# Side-chain replacements in a nanobody directed at a clostridial restriction endonuclease

The target was a restriction endonuclease from Clostridia, or possibly one domain of it.

Target sequence: MEEIRRVERAICALRTGPGQTEMQLHAQVARALAEAGLEAEHEANLGGGRRIDFLCGGVGVEVKRGKPVRGALLRQLARYAQSDAIRGIVLVVERSAHLPATVGGKPVRVVSLNRQWGISLP

Starting nanobody: QVQLQESGGGLVQAGGSLRLSCTTSGLTTGRIMDSWFRQAPGEEREFVGAIFWSGSKSDYADSVKGRFTISRDNAKNTFYLQMNSLKTEDTAVYYCAAFTLFVRGAAEPYEYWGQGTQVTVSS

The predicted pose of the binder on its target:
């Protein structure tokens, strides 16, 4: 519980502009985790051929550019949640995504980058 | 202790090719991606391209997509930028960079930069 909020807060401190590539966002997420003193693994292997963008303790971090299709996103997060390495997931998106508070019985938090740019989309 | 050193810059005719090299040393933990940036006079530094340390993905700025390719030779601790079909607009100082994750117990930077190498494309 506290570990997912610590990761969420670290990522919420990001100051990005629009037009970043996915790889630039990965560098910025890595920097945000590092500035918060959080160790992580990049492209972490969760078994079964699954990789999540970052694994920070028991918190998985997935970065999605654009507007992902909600059903496919939920299925992807559910597959991550099957791993015993995952206790919670932070999803980093450019635009708002409305997800349930849990997926596969594990907490999910969403950080919306466009809201950090001062643009609010309900 | 961590060092990145570019080489391979120079003068080239438009339409030509160059390959830049970035030799790395002292990068032993937490490395996540290798990248190239460039800066033309009076402009901000801009992203050129990057490759994940795993090799799983690469991506490039739209202005160079299809013309530039990043590759890596881990045995030589070197990554490259192959630049083809060069244009005068590609004239800039090119920087290599490496990005890492936090390593507990070390007060290390998490981004490392080379000094830059000049690429000049003449018409």
């Amino acid at each position: 519980m506290e570990e997912i909020r610590r990761v969420e807060r670290a990522i919420c401190a990001l100051r990005t502009g629009p037009g970043q590539t996915e790889m630039q966002l990965h560098a910025q997420v890595a920097r945000a985790l590092a500035e918060a003193g959080l160790e992580a693994e990049h492209e972490a292997n969760l078994g079964g051929g699954r990789r999540i963008d970052f694994l920070c303790g028991g918190v998985g971090v997935e970065v999605k550019r654009g507007k992902p299709v909600r059903g496919a996103l939920l299925r992807q997060l559910a597959r991550y949640a099957q791993s015993d390495a995952i206790r919670g997931i932070v999803l980093v998106v450019e635009r708002s995504a409305h997800l349930p508070a849990t997926v596969g019985g594990k907490p999910v938090r969403v950080v919306s980058l466009n809201r950090q740019w001062g643009i609010s989309l309900p | 202790q961590v060092q990145l050193q570019e080489s391979g810059g120079g003068l080239v005719q438009a339409g030509g090719s160059l390959r830049l090299s970035c030799t790395t040393s002292g990068l032993t933990t937490g490395r996540i991606m290798d990248s190239w940036f460039r800066q033309a006079p009076g402009e901000e530094r801009e992203f050129v391209g990057a490759i994940f340390w795993s090799g799983s993905k690469s991506d490039y700025a739209d202005s160079v997509k299809g013309r530039f390719t990043i590759s890596r030779d881990n045995a030589k601790n070197t990554f490259y930028l192959q630049m083809n079909s060069l244009k005068t607009e590609d004239t800039a100082v090119y920087y290599c960079a490496a990005f890492t994750l936090f390593v507990r117990g070390a007060a290390e930077p998490y981004e490392y930069w080379g000094q830059g190498t000049q690429v000049t494309v003449s018409s």

The site comprised a helix bearing target Met23, His26, Ala27, Arg31 and Ala34, and an adjoining acidic loop from Gly37 to Glu43. Numbering is sequential along each chain and follows no antibody scheme; residues belong to the binder unless assigned to the target. All structures and effects on binding were computed predictions, not measurements. Each variant was built on, and compared with, the best design so far, termed the incumbent.

## Met33Ile and Gly105Ser

Isoleucine in place of Met33, with serine in place of Gly105, was expected to weaken binding. Met33 in CDR1 had rested against target Met23, His26 and Ala27, whereas Gly105 in CDR3 had no stable partner. The variant could not be placed reliably on the target, and neither replacement could be blamed individually.

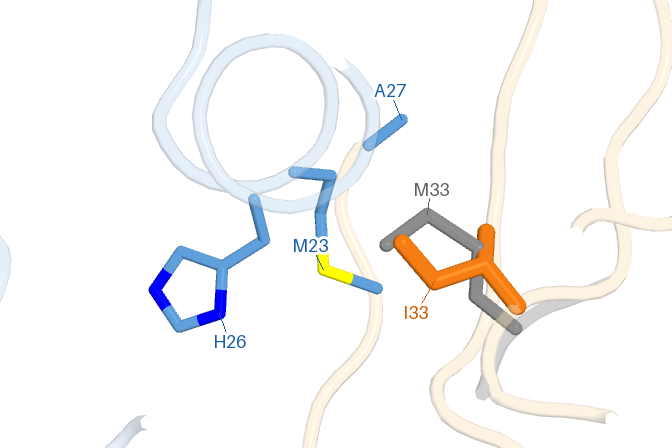
Isoleucine (orange) in place of Met33 (gray), with target Met23, His26 and Ala27 (blue). Each close-up shows one of several predicted models, with close polar atoms joined by dashes; only those that persist from model to model count as bonds in the text.

## Ala107Pro

Proline in place of Ala107 probably tightened binding, according to the prediction, and this variant became the incumbent. Neither residue made steady contact from this CDR3 position, and Arg104 and Tyr110 lost their packing against target Glu39 and Glu35, respectively. The contacts did not explain the gain, although proline may have stiffened the loop favorably.

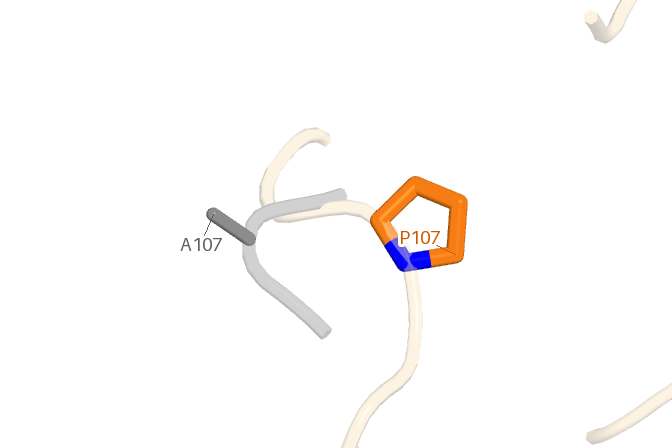
Proline in place of Ala107, with the earlier binder superimposed on the new pose.

## Tyr110Lys

Carrying lysine in place of Tyr110, the binder was predicted to attach less firmly. The CDR3 tyrosine had covered target Ala34, whereas lysine found no lasting partner. Pro109 took up contact with that alanine but apparently could not compensate for the ring.

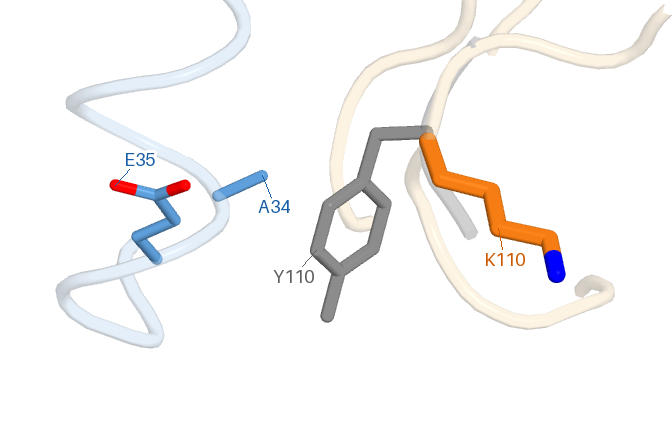
Lysine in place of Tyr110, with target Ala34 and Glu35.

## Phe99Arg

For arginine in place of Phe99, the forecast was worse binding. This CDR3 position still met target Ala27, but now put a positive charge near target Arg31, which lost its salt bridge to binder Glu111. Repulsion was the likely cause.

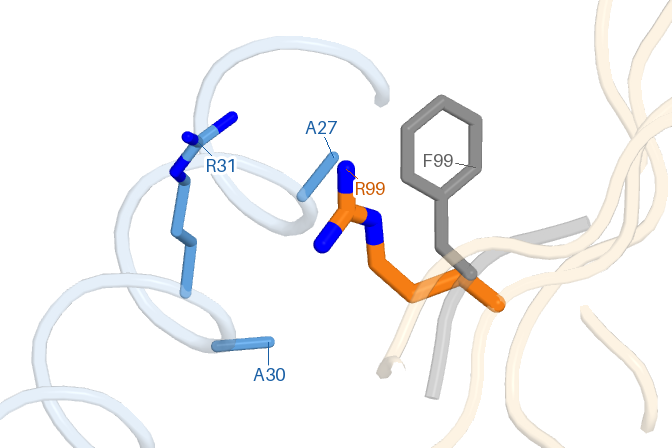
Arginine in place of Phe99, with target Ala27, Ala30 and Arg31.

## Ser56Gln, Leu101Phe, Phe102Ser and Val103Pro

The variant with glutamine in place of Ser56, phenylalanine in place of Leu101, serine in place of Phe102 and proline in place of Val103 looked like a large step backward in predicted binding. No dependable pose emerged. Previously, Ser56 had hydrogen-bonded to target Glu43, and Val103 had grazed target Glu39. Leu101 had nestled among target Ala30, Ala40, Glu41, His42 and Phe54, while Phe102 covered target Ala34 and Gly37 through Glu39. Disturbing this hydrophobic CDR3 pair plausibly contributed.

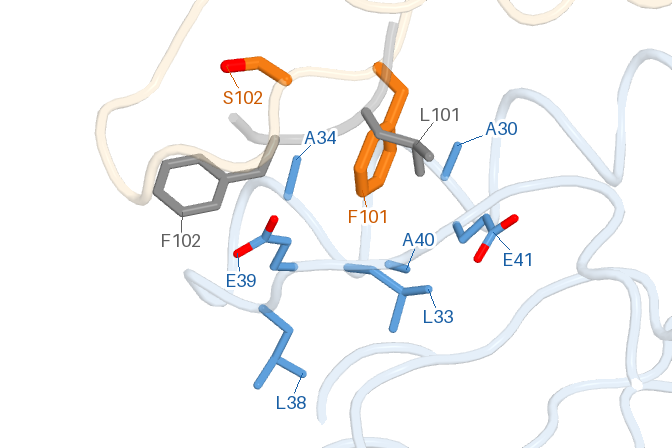
Phenylalanine in place of Leu101 and serine in place of Phe102, with target residues including Ala30, Ala34 and Ala40.

## Thr28Ile and Phe52Thr

Isoleucine in place of Thr28, with threonine in place of Phe52, merited attention because it greatly improved predicted binding, and both were carried forward. Position 28 in CDR1 had no steady contact before or after. In CDR2, threonine gave up the ring's contact with target His26 but retained target Met23, His42 and Glu43. Lys57 gained a salt bridge to target Asp53, and Asp59 gained packing and a hydrogen bond with target Thr21. The smaller residue may have let CDR2 settle better, although its effect was not isolated.

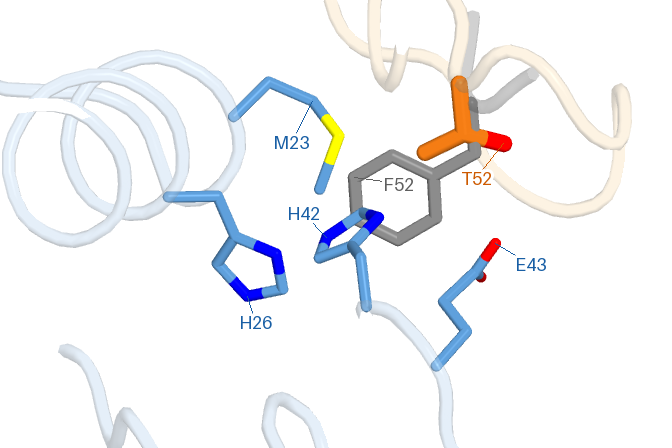
Threonine in place of Phe52, with target Met23, His26, His42 and Glu43.

## Ser58Lys

Lysine in place of Ser58 was expected to weaken binding. The CDR2 serine had only brushed target Met23, lysine made no steady contact, and Met33 gained packing against target Ala27. These small shifts left the decline unexplained.

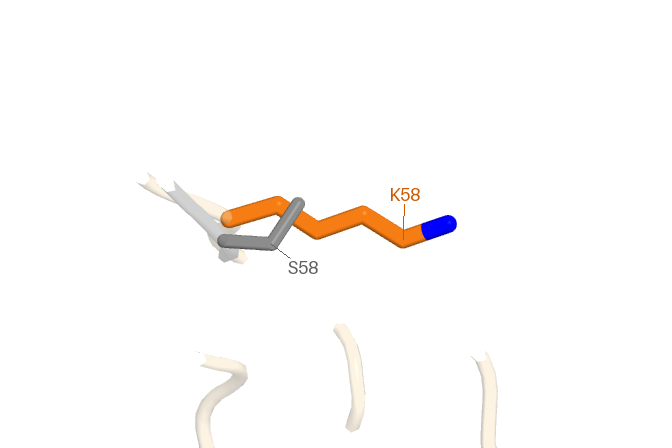
Lysine in place of Ser58, with no target residue near enough to draw.

## Ser54Leu and Phe102Tyr

Leucine in place of Ser54, with tyrosine in place of Phe102, left the modelled binder holding much less tightly. Leucine could touch target Glu43 but not hydrogen-bond to it as serine had, although Thr52 acquired such a bond. Tyr102 lacked the former contact with target Leu38, and Tyr110 lost a hydrogen bond to the backbone of target Ala34. Either replacement could have been responsible.

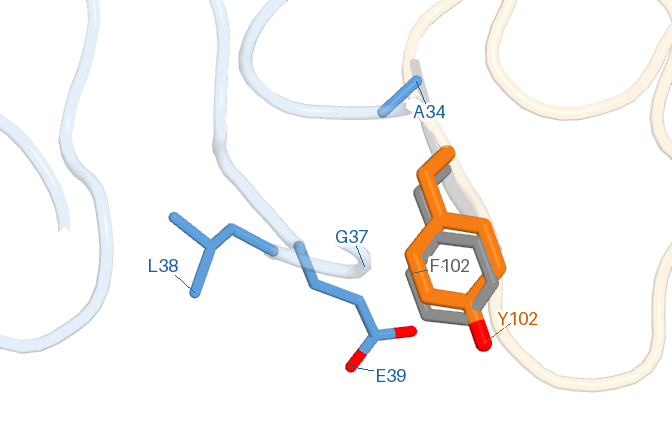
Tyrosine in place of Phe102, with target Ala34, Gly37, Leu38 and Glu39.

## Thr52Tyr and Asp59His

Carrying tyrosine in place of Thr52 and histidine in place of Asp59, the binder was predicted to attach far less firmly. Tyrosine added packing and a hydrogen bond with target His26. Histidine, however, forfeited the aspartate's hydrogen bonds to target Thr21 and the backbone of target Glu22 and Met23, while Lys57 disengaged from target Met23 and Asp53. Together, the two rings seemed to disrupt the polar network of CDR2.

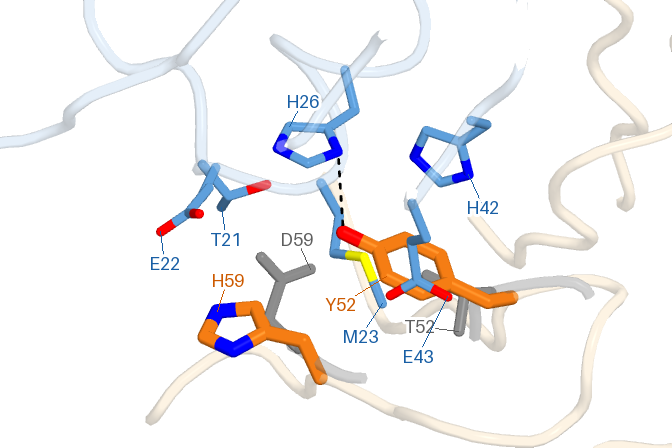
Tyrosine in place of Thr52 and histidine in place of Asp59, with target residues including Thr21, Met23 and His26.

## Met33Leu, Thr52Ile, Lys57Ile and Thr100Tyr

For leucine in place of Met33, isoleucine in place of both Thr52 and Lys57, and tyrosine in place of Thr100, the computed verdict was much worse binding. Leu33 exchanged target His26 for target Ala27, Ile52 kept the threonine's partners, and position 100 remained peripheral. The likelier costs were polar: position 57 lost its salt bridges to target Glu22 and Asp53, and Ser54 and Ser56 released target Glu43.

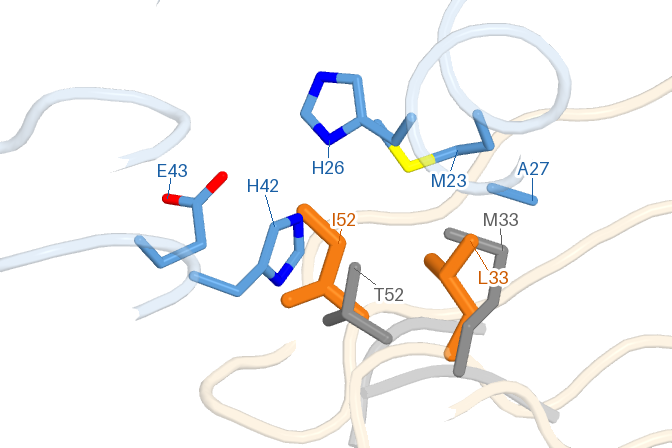
Isoleucine in place of Thr52 and leucine in place of Met33, with target residues including Met23, Ala27 and Glu43.

## Asp59Thr

Threonine in place of Asp59 looked like a major setback for predicted binding. Packing against target Thr21 and Met23 survived, but the aspartate's hydrogen bonds vanished, as did the bridge from Lys57 to target Asp53. A carboxylate suits the exposed backbone amides at the start of a helix, and threonine apparently could not cap the target helix in that way.

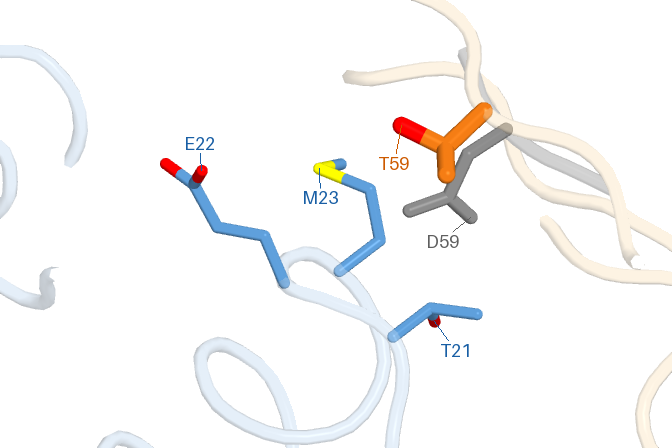
Threonine in place of Asp59, with target Thr21, Glu22 and Met23.

## Asp59Pro, Thr100Ser, Leu101Tyr and Phe102Leu

Proline in place of Asp59, serine in place of Thr100, tyrosine in place of Leu101 and leucine in place of Phe102 were notable for severely impairing predicted binding. The complex was too uncertain for new contacts to be read. Thr100 had merely skimmed target Ala30, so removal of the helix-capping aspartate or alteration of the hydrophobic CDR3 pair seemed the likelier cause.

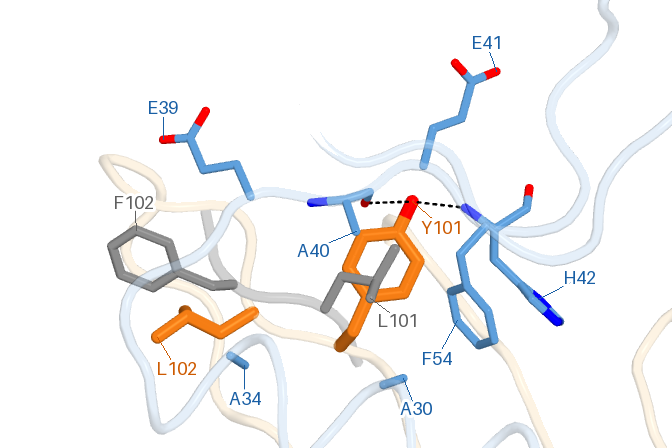
Tyrosine in place of Leu101 and leucine in place of Phe102, with target residues including Ala30, Ala34 and Phe54.

## Lys57Arg, Asp59Leu, Thr100Arg and Tyr110Ala

Arginine in place of both Lys57 and Thr100, leucine in place of Asp59 and alanine in place of Tyr110 were expected to weaken binding sharply. No trustworthy pose was obtained. Leucine lacked the aspartate's hydrogen-bonding groups, and alanine lacked the ring that had lain against target Ala34 and Glu35, but the loss could not be apportioned.

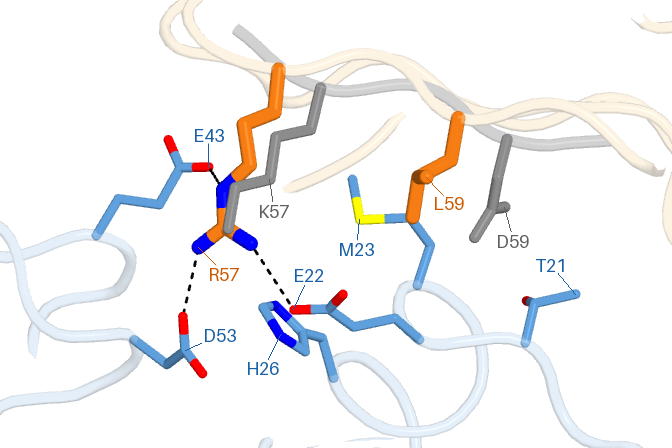
Arginine in place of Lys57 and leucine in place of Asp59, with target residues including Thr21, Glu22 and Asp53.

## Lys57Tyr, Asp59Glu, Phe99His and Phe102Leu

Tyrosine in place of Lys57, glutamate in place of Asp59, histidine in place of Phe99 and leucine in place of Phe102 left modelled binding much looser. Tyr57 touched target Met23 but formed no salt bridges. Glu59 preserved the backbone hydrogen bonds but not the bond to target Thr21. His99 and Leu102 kept their predecessors' partners, yet Glu111 lost its bridge to target Arg31, and Tyr110 its hydrogen bond to target Ala34. Retained packing apparently could not offset the polar losses.

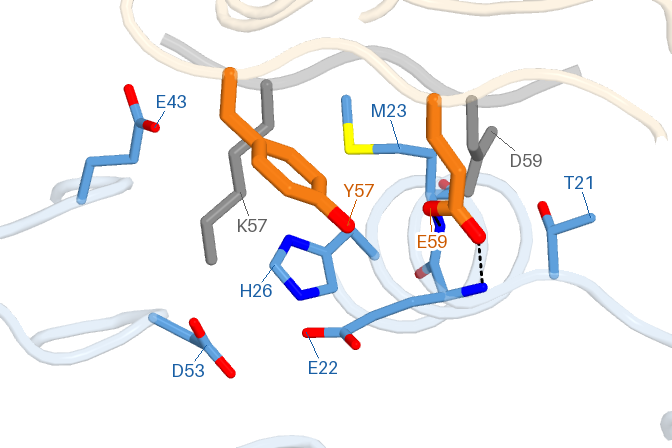
Glutamate in place of Asp59 and tyrosine in place of Lys57, with target residues including Thr21, Glu22 and Asp53.

## Met33Ile, Thr52Ser, Val103Thr and Pro109Val

Carrying isoleucine in place of Met33, serine in place of Thr52, threonine in place of Val103 and valine in place of Pro109, the binder was predicted to attach more firmly and became the incumbent. Ile33 added target Ala27 to its partners. Ser52 traded packing for a hydrogen bond to target Glu43, joining Ser54 and Ser56 around that carboxylate. Positions 103 and 109 made little or no contact. Tyr110 gained packing against target Arg31 but lost its hydrogen bond to target Ala34, and Arg104 lost packing against target Glu39.

The serine cluster offered a plausible but unproven explanation. Ile33 had also appeared in the unfavorable first variant, so its own effect remained unresolved.

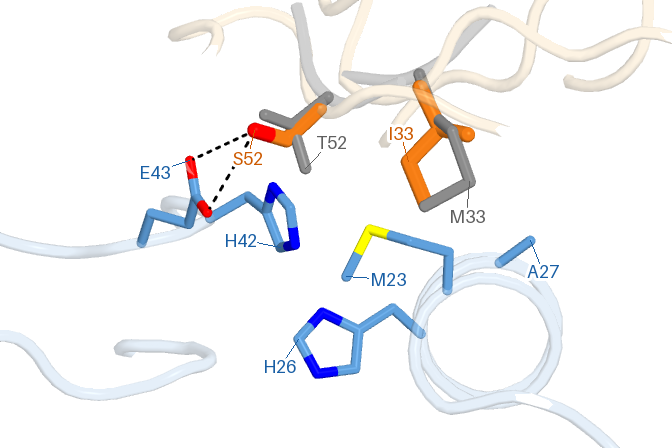
Isoleucine in place of Met33 and serine in place of Thr52, with target residues including Met23, Ala27 and Glu43.

## Ser52His

Histidine in place of Ser52 was instructive because it greatly impaired predicted binding. It hydrogen-bonded to target His42 and packed against target His42 and Glu43, but the serine cluster's bonds to that glutamate all disappeared, as did the bridge from Lys57 to target Glu22. The ring probably crowded its neighbors out of position.

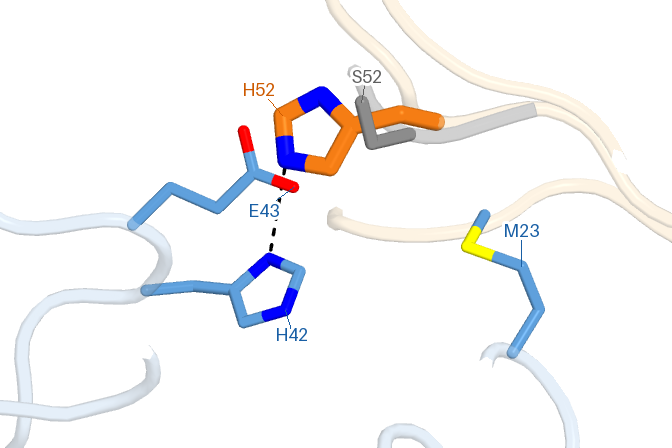
Histidine in place of Ser52, with target Met23, His42 and Glu43.

## The final design and the target's preferences

The best design combined Ile28, Ile33, Ser52, Thr103, Pro107 and Val109. Its interface was modelled with confidence, and its predicted binding was far better than at the start.

Final nanobody: QVQLQESGGGLVQAGGSLRLSCTTSGLITGRIIDSWFRQAPGEEREFVGAISWSGSKSDYADSVKGRFTISRDNAKNTFYLQMNSLKTEDTAVYYCAAFTLFTRGAPEVYEYWGQGTQVTVSS

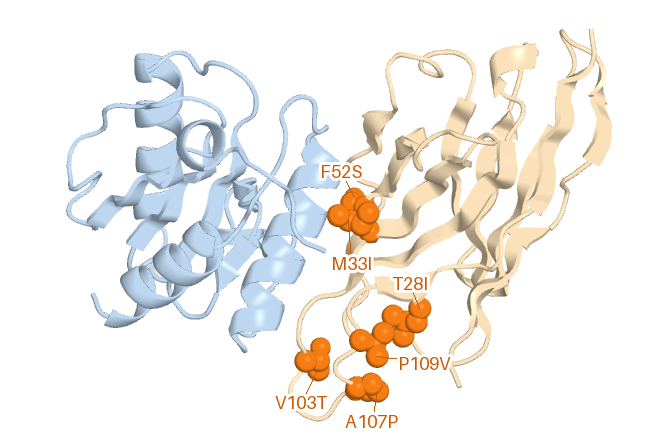
The final complex, with the target pale blue, the binder pale orange and the replaced side chains as orange spheres.

In CDR2, the predictions favored compact polar recognition: a small hydroxyl residue at 52 and serines at 54 and 56 around target Glu43, lysine at 57 for target Glu22 and Asp53, and aspartate at 59 at the start of the target helix. Elsewhere they favored hydrophobic coverage, with Ile33, Phe99 and Tyr110 along the helix and Leu101 and Phe102 between helix and loop, supplemented by Glu111 opposite target Arg31.

Single replacements argued against histidine at 52, threonine at 59 and positive charge at 58, 99 or 110. Combined replacements argued more tentatively against other bulky residues at 52, removing the charge at 57 and remodelling positions 101 and 102.